User: The target is the DNA sulfur modification protein DndE from Pseudomonadota.

Target sequence: MHYSKLRISADATSKLRSLRQRTGVTPNLLCRMAIMTSLEEGPLGGAAIPDEDGSEFNAYTLTGEYGALIAAFLRFVEEGQEPDPPLEDEILLDRLRGHIHRGVGTLSVRAKSPADILRLVPTSA

Starting nanobody, numbered sequentially like the target: QLQLVESGGGLVQAGGSMRLSCAASRNIELYMMGWHRQAPGKQRELVAKIFLYITIYADSVKGRFTISRDNTKNTVYLQMNSLKVEDTAVYYCAAFDDSTSKTYWGQGTQVTVSS

The two are predicted to dock like this:
């Protein structure tokens, strides 16, 4: 999955600003947590495609060194079974924006403090 | 290259439980592992899949089936609870190799749920 920049929804942008104020966590790290939180919830299904009226992230800023891993998780969650073809990069990016939008919404409800952020770290089953 | 061998299938009464195992010939920690099933005259369908700590389930089995793995034994499990006659199928273990885009399949194990 190749991209240089990604714009997120206006709603996600507003919630990220509020989350930063409440938790002290930077928007790029919050986005990474939001992506993984949303991927753990499963595929987006028929959810509406979010707008692109919010903040812009560089690919490196958004995923850091975890770009390939995040792309692998995104494909794992969103792609169908054989014989379905792999999703095109543009579609995957739409899905990534969707996961950010959904995941920021989930974090906004769950994370009221820095301590709440720690509870969102995955544990062994 | 990668070999997958399913076991644990058989006959079970509706409402019962059964656990399937899939033994792999290599370390599976970084593979995308899954269980699929095929009932007579139907297309093979995904049941559950696991990659690292993320699991995905078909809607028809959510809350009843649990996929898990033991990386020290190179084994993937499918715990099936509250079994229904509709769960009757041949169950296949699958492994997806992201580097080659190749899928490896086991030979399958029959699960029969009687009323």
């Amino acid at each position: 999955m190749h991209y240089s920049k990604l714009r997120i929804s206006a709603d996600a942008t507003s919630k990220l600003r509020s989350l930063r104020q409440r938790t002290g966590v930077t928007p790029n790290l919050l986005c990474r947590m939001a992506i993984m939180t949303s991927l753990e919830e499963g595929p987006l299904g028929g959810a509406a495609i979010p707008d692109e009226d919010g903040s812009e992230f560089n690919a490196y800023t958004l995923t850091g060194e975890y770009g390939a891993l995040i792309a692998a998780f995104l494909r794992f969650v969103e792609e169908g079974q054989e014989p379905d073809p792999p999703l095109e990069d543009e579609i995957l990016l739409d899905r990534l924006r969707g996961h950010i939008h959904r995941g920021v919404g989930t974090l906004s409800v769950r994370a009221k403090s820095p301590a709440d952020i720690l509870r969102l770290v995955p544990t062994s089953a | 290259q990668l070999q997958l061998v399913e076991s644990g299938g058989g006959l079970v009464q509706a409402g019962g439980s059964m656990r399937l195992s899939c033994a792999a010939s290599r370390n599976i920690e970084l593979y995308m592992m899954g269980w699929h099933r095929q009932a007579p005259g139907k297309q093979r369908e995904l049941v559950a899949k696991i990659f690292l700590y993320i699991t995905i389930y078909a809607d028809s089995v959510k809350g009843r089936f649990t996929i898990s793995r033991d990386n020290t034994k190179n084994t993937v499990y499918l715990q099936m609870n509250s079994l229904k006659v509709e769960d009757t199928a041949v169950y296949y273990c699958a492994a997806f190799d992201d580097s080659t885009s190749k899928t490896y399949w086991g030979q399958g194990t029959q699960v029969t749920v009687s009323s």

Expert: Nothing here comes from an assay; all structures and effects on binding are a model's predictions.

User: In the first round, do p.Lys49Tyr and p.Ile50Val in the binder's CDR2 improve complementarity with the target?

Expert: No, predicted binding worsens. Binder Lys49 rests against target Phe76 and hydrogen-bonds to its backbone, while binder Ile50 only grazes that residue. The variant cannot be placed reliably. Losing the lysine's bond may matter, but the substitutions are not separated. The starting design remains the reference, meaning the best so far.

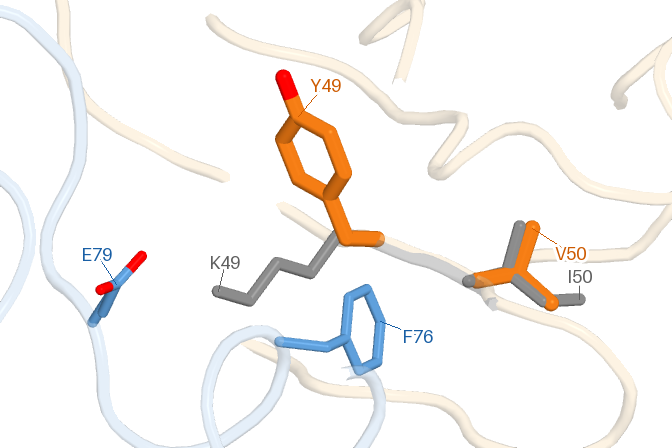
Substitutions p.Lys49Tyr and p.Ile50Val are overlaid on the earlier pose, with old side chains gray, new ones orange, and target Phe76 and Glu79 blue. In every panel, a dashed line is a polar contact in that particular model; the text counts only contacts that most of the models share.

User: Is p.Ile54Leu, also in CDR2, likely to make the binder stickier?

Expert: Yes, it is predicted to be stickier, and it becomes the reference. Leucine keeps isoleucine's contacts with target Glu40, Phe73 and Phe76 but gives up Leu39. The contacts alone do not explain the gain; moving the side chain's branch point may ease the fit against the aromatic rings.

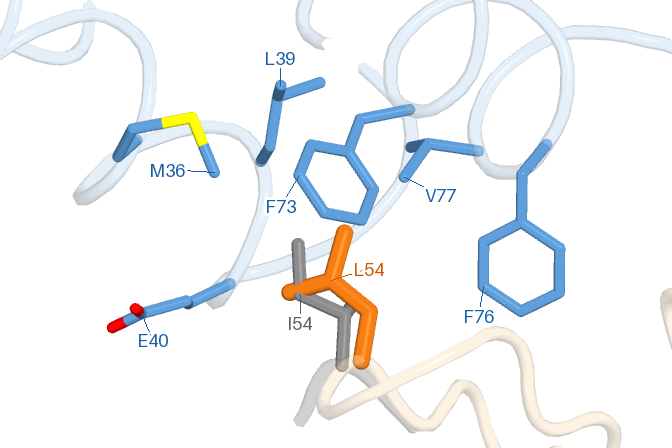
Substitution p.Ile54Leu is shown among target Leu39, Glu40, Phe73 and Phe76.

User: Do p.Met32Tyr in CDR1 and p.Phe51Arg in CDR2 cost us anything in binding?

Expert: Yes, a large loss is predicted. In the reference, binder Met32 touches target Phe76, and binder Phe51 nestles against target Ala72, Phe73 and Phe76. The variant finds no convincing position. A charged arginine plausibly suits that nonpolar patch poorly, though this round cannot assign blame.

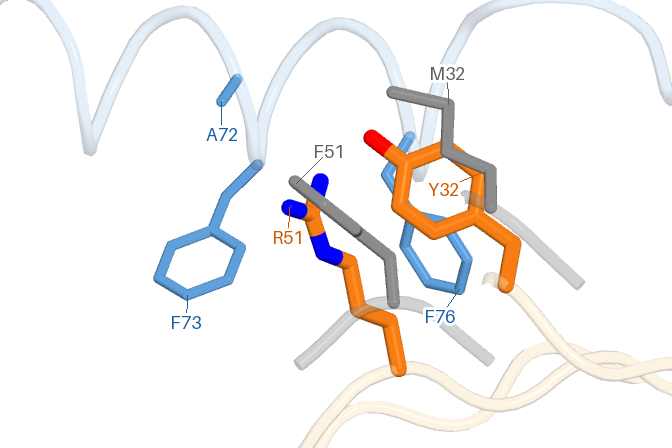
Substitutions p.Met32Tyr and p.Phe51Arg appear beside target Ala72, Phe73 and Phe76.

User: How does the CDR2 variant with p.Leu54Val and p.Ile56Trp stack up against the reference?

Expert: Far behind it in predicted binding. Binder Leu54 meets target Glu40, Phe73 and Phe76, while binder Ile56 covers target Phe76 and Val77. With one shortened and the other much enlarged, no dependable complex emerges. A gap, crowding or both could be responsible.

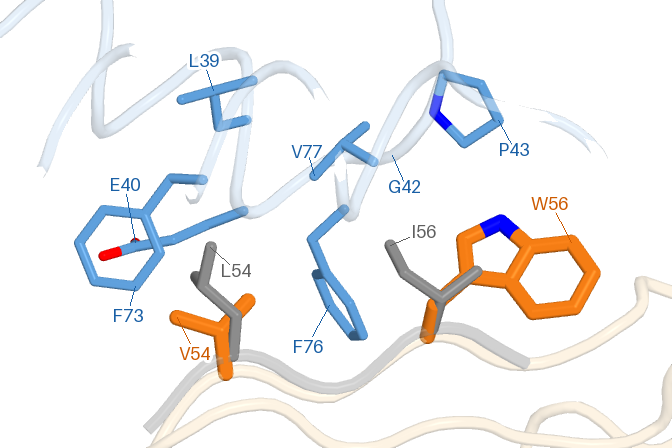
Substitutions p.Leu54Val and p.Ile56Trp are overlaid on the earlier pose near target Glu40, Phe73, Phe76 and Val77.

User: What consequence does p.Thr103Gln in CDR3 have for binding?

Expert: Essentially none is predicted. Both polar side chains lie against target Glu82, suggesting some tolerance here. Binder Met32 also picks up target Ala72, without evident benefit, and the substitution is not carried forward.

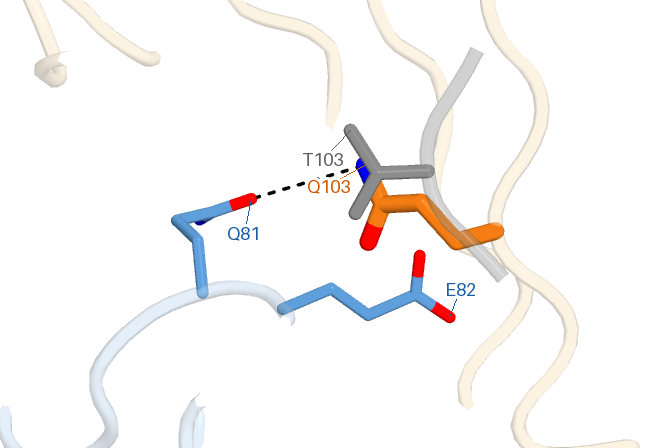
Substitution p.Thr103Gln is shown beside target Gln81 and Glu82.

User: Could you estimate whether p.Phe51Ser with p.Thr103Asn strengthens, weakens or preserves binding?

Expert: The pair weakens it greatly, by this estimate. Binder Phe51 normally lies on target Ala72, Phe73 and Phe76, and binder Thr103 on target Glu82; the variant's contacts are too uncertain to describe. Small, polar serine probably cannot replace the ring, although asparagine may contribute to the loss.

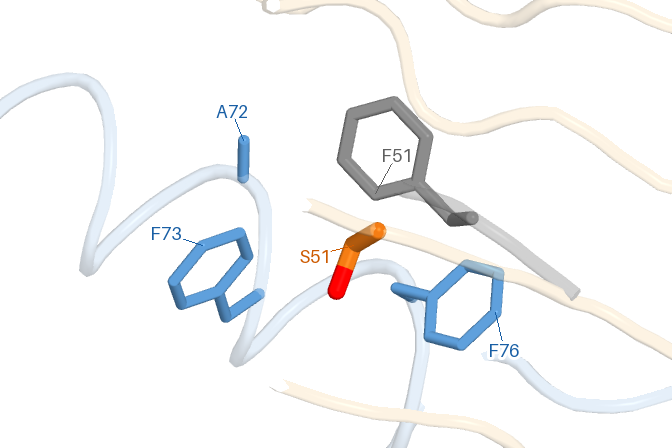
Substitution p.Phe51Ser appears with target Ala72, Phe73 and Phe76.

User: Do p.Ile50Ser and p.Phe51Ile improve complementarity at the interface?

Expert: No, computed binding worsens sharply, with no settled arrangement. Isoleucine is hydrophobic but lacks the flat face that binder Phe51 offers target Phe73 and Phe76. Binder Ile50 hardly reaches the target, yet serine there might unsettle the nanobody itself, so either substitution could matter.

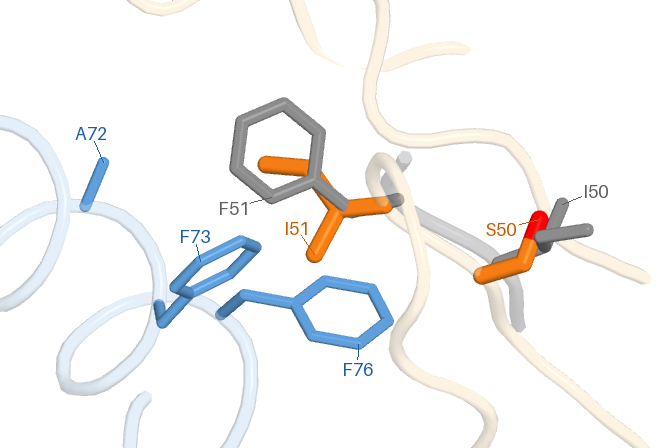
Substitutions p.Ile50Ser and p.Phe51Ile are overlaid on the earlier pose by target Ala72, Phe73 and Phe76.

User: Is p.Leu54His likely to make the binder stickier?

Expert: No, it is expected to be less sticky. Histidine retains target Phe73 and Phe76 but leaves Glu40, and the binder shifts. Binder Lys49 and Ile56 now reach target Gly80, the lysine through a hydrogen bond to its backbone. Meanwhile, binder Leu52 loses target Phe73, and binder Tyr53 stops pressing against target Met36 and Glu40. A polar ring seems to fit here less well than leucine.

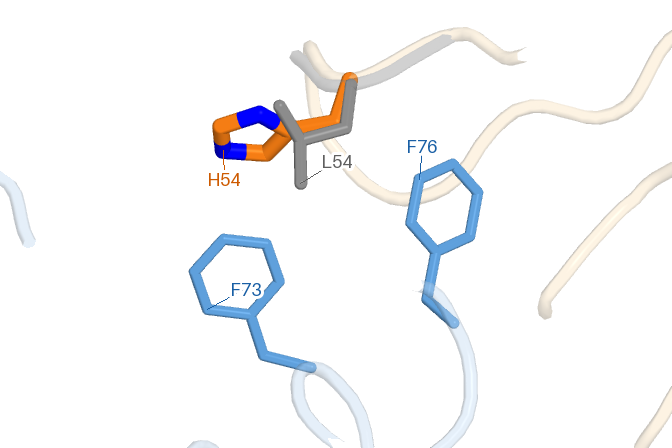
Substitution p.Leu54His is shown near target Phe73 and Phe76, with the old binder overlaid on the new pose.

User: Does p.Met32Tyr on its own cost us anything?

Expert: No, it gains predicted binding and joins Leu54 in the reference. Tyrosine keeps methionine's contact with target Phe76 and adds a hydrogen bond to the backbone of target Ala72, as a ring tipped with a hydroxyl is well suited to do. This points to binder Arg51 as the likely problem in the earlier pairing.

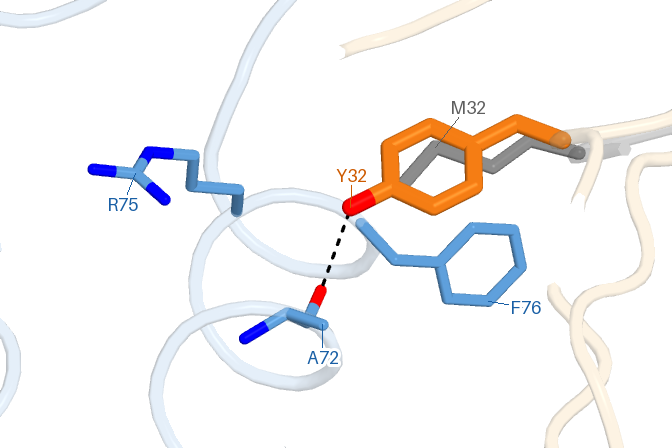
Substitution p.Met32Tyr appears beside target Ala72, Arg75 and Phe76.

User: How does the p.Phe51Gln variant stack up against this reference?

Expert: Far behind it, as modelled. Polar glutamine replaces the ring lying on target Ala72, Phe73 and Phe76, and the binder no longer docks convincingly. This lone substitution supports the inference that the patch favors a broad, nonpolar aromatic partner.

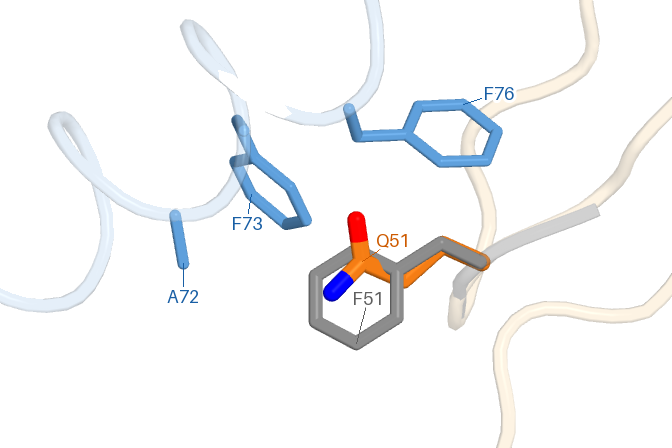
Substitution p.Phe51Gln is shown with target Ala72, Phe73 and Phe76.

User: What consequence do p.Tyr53Leu and p.Ile56Met in CDR2 have?

Expert: Predicted binding becomes much weaker. Binder Tyr53 touches target Met36, Glu40 and Phe73 and hydrogen-bonds to Glu40; binder Ile56 sits against target Phe76 and Val77. Leucine offers neither ring nor hydroxyl, but with paired substitutions and no trustworthy structure, the cause stays open.

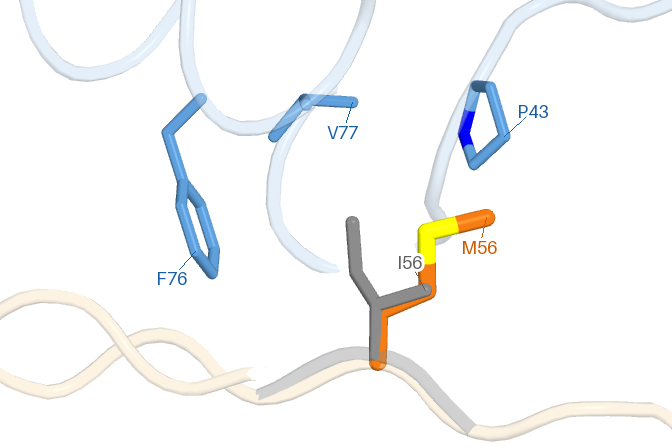
Substitution p.Ile56Met is overlaid on the earlier pose near target Pro43, Phe76 and Val77.

User: What is your best estimate for p.Tyr53Phe: does it strengthen, weaken or preserve binding?

Expert: It weakens it, by this estimate. Phenylalanine still meets target Met36 and Phe73 but loses both the packing and the hydrogen bond with Glu40. Only the hydroxyl is removed, so its bond to that acidic residue appears useful.

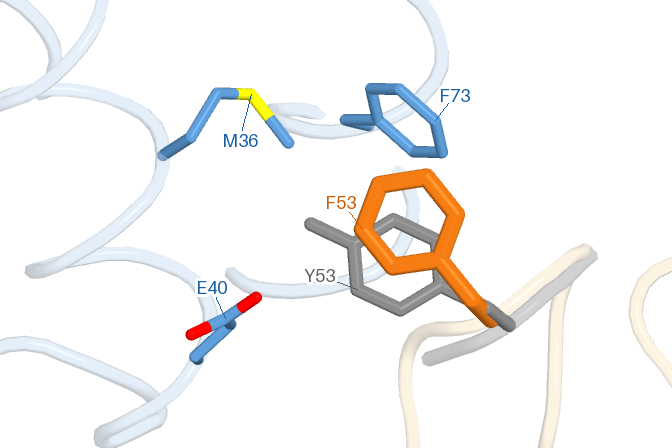
Substitution p.Tyr53Phe appears among target Met36, Glu40 and Phe73.

User: Does p.Tyr32Leu improve complementarity?

Expert: No, predicted binding worsens greatly, and the binder's placement becomes uncertain. Leucine replaces the tyrosine that touches target Phe76 and bonds to target Ala72. Methionine manages without that bond, so leucine's shorter, branched shape may also be at fault.

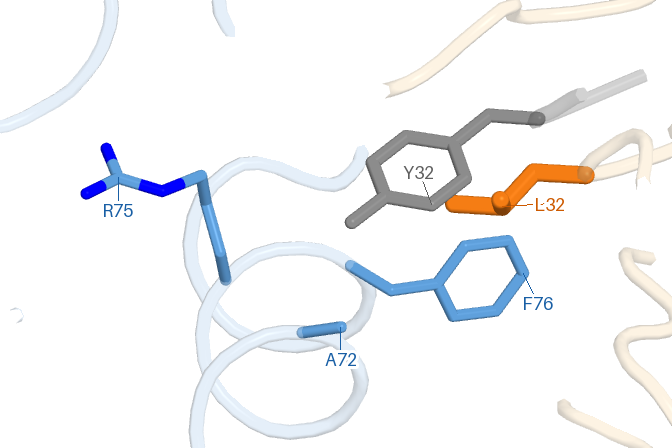
Substitution p.Tyr32Leu is shown beside target Ala72, Arg75 and Phe76.

User: Is p.Leu54Trp likely to make the binder stickier?

Expert: No, it is predicted to be far less sticky. Tryptophan keeps leucine's partners and adds target Met36, but the binder moves. Although binder Phe51 gains target Leu69, binder Tyr32 loses its bond to target Ala72, and binder Leu52 and Tyr53 part from target Phe73 and Met36, respectively. The bulky ring seems to displace its neighbors.

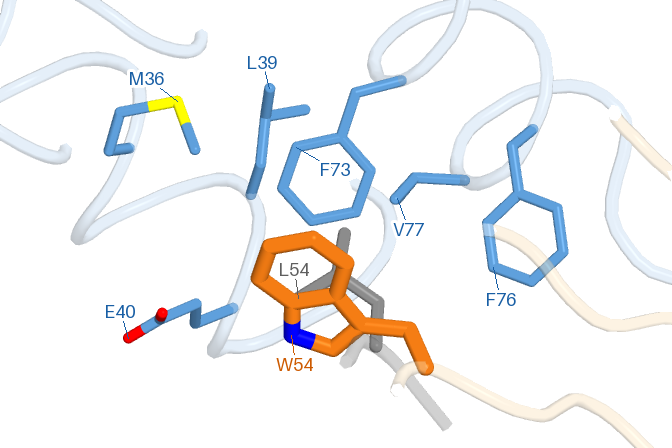
Substitution p.Leu54Trp appears among target Met36, Glu40, Phe73 and Phe76.

User: Do p.Ile56Leu in CDR2 and p.Ser101Arg in CDR3 cost us anything?

Expert: No, they gain computed binding, and both enter the reference. Binder Leu56 keeps isoleucine's contacts with target Phe76 and Val77. Where serine only brushes target Pro86, arginine rests on it and forms a salt bridge with target Glu79. Binder Tyr53 also reaches target Pro122. Charge pairing may help, but neither substitution is isolated.

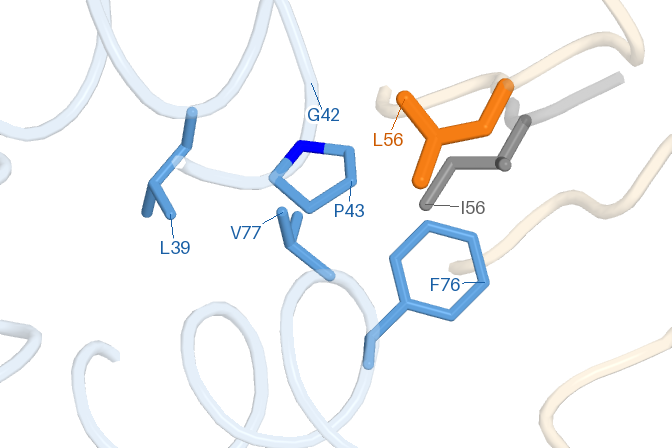
Substitution p.Ile56Leu is shown near target Leu39, Pro43, Phe76 and Val77.

User: How does the CDR3 variant with p.Phe96His and p.Arg101Tyr stack up against the reference?

Expert: Ahead of it in predicted binding, so both are kept. Binder His96 touches target Gln81, whereas phenylalanine has no consistent partner. Binder Tyr101 gives up the salt bridge but lies along target Glu79, Gln81, Glu82, Asp84, Pro85 and Pro86, hydrogen-bonding to the backbone of Gly80, Asp84 and Pro85. This wider hold on the loop may outweigh the lost charge pair, though each substitution's share is unknown.

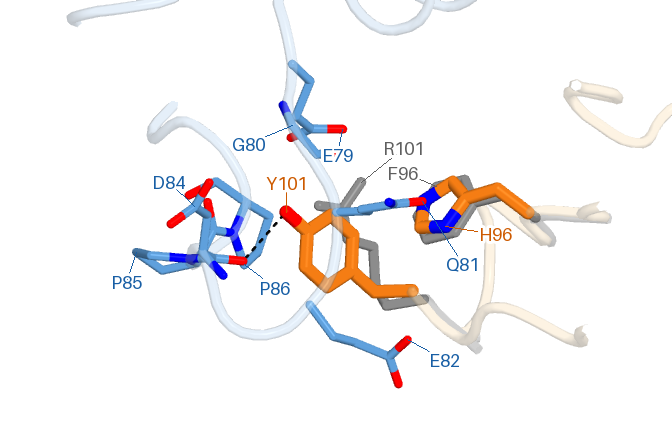
Substitutions p.Phe96His and p.Arg101Tyr appear with target Glu79, Gly80, Gln81, Glu82, Asp84, Pro85 and Pro86.

User: Which design is best overall?

Expert: The one carrying p.Met32Tyr, p.Ile54Leu, p.Ile56Leu, p.Phe96His and p.Ser101Tyr. Its predicted binding is far better than the starting design's, and its interface is modelled with confidence.

Final sequence: QLQLVESGGGLVQAGGSMRLSCAASRNIELYYMGWHRQAPGKQRELVAKIFLYLTLYADSVKGRFTISRDNTKNTVYLQMNSLKVEDTAVYYCAAHDDSTYKTYWGQGTQVTVSS

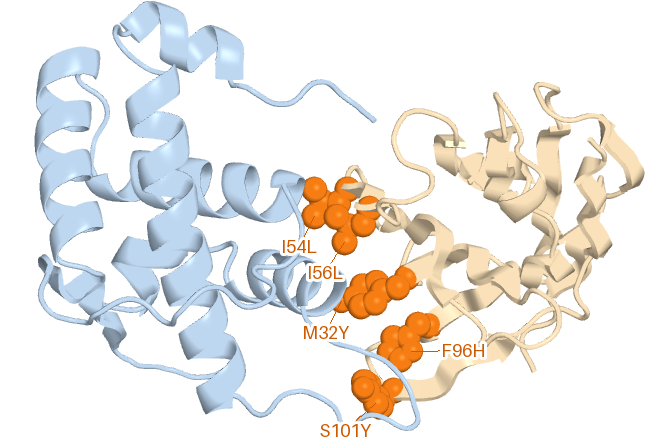
The whole final complex shows the target in pale blue and the binder in pale orange, with side chains that differ from the start as orange spheres.

User: What does this target want from a binder?

Expert: The predictions favor nonpolar cover over the target's helical patch of Ala72, Phe73, Phe76 and Val77, supplied by an aromatic Phe51 and medium-sized Leu54 and Leu56 in the binder. They favor hydrogen bonds around that core: binder Tyr32 and Lys49 to the backbones of target Ala72 and Phe76, respectively, and binder Tyr53 to target Glu40. At the target's acidic, proline-rich loop, they favor binder Tyr101 together with His96.

They argue against replacing binder Phe51, removing the hydroxyl at 53, or placing leucine at 32 or histidine or tryptophan at 54. New contacts appear to be a poor trade when they shift the binder off those it already makes.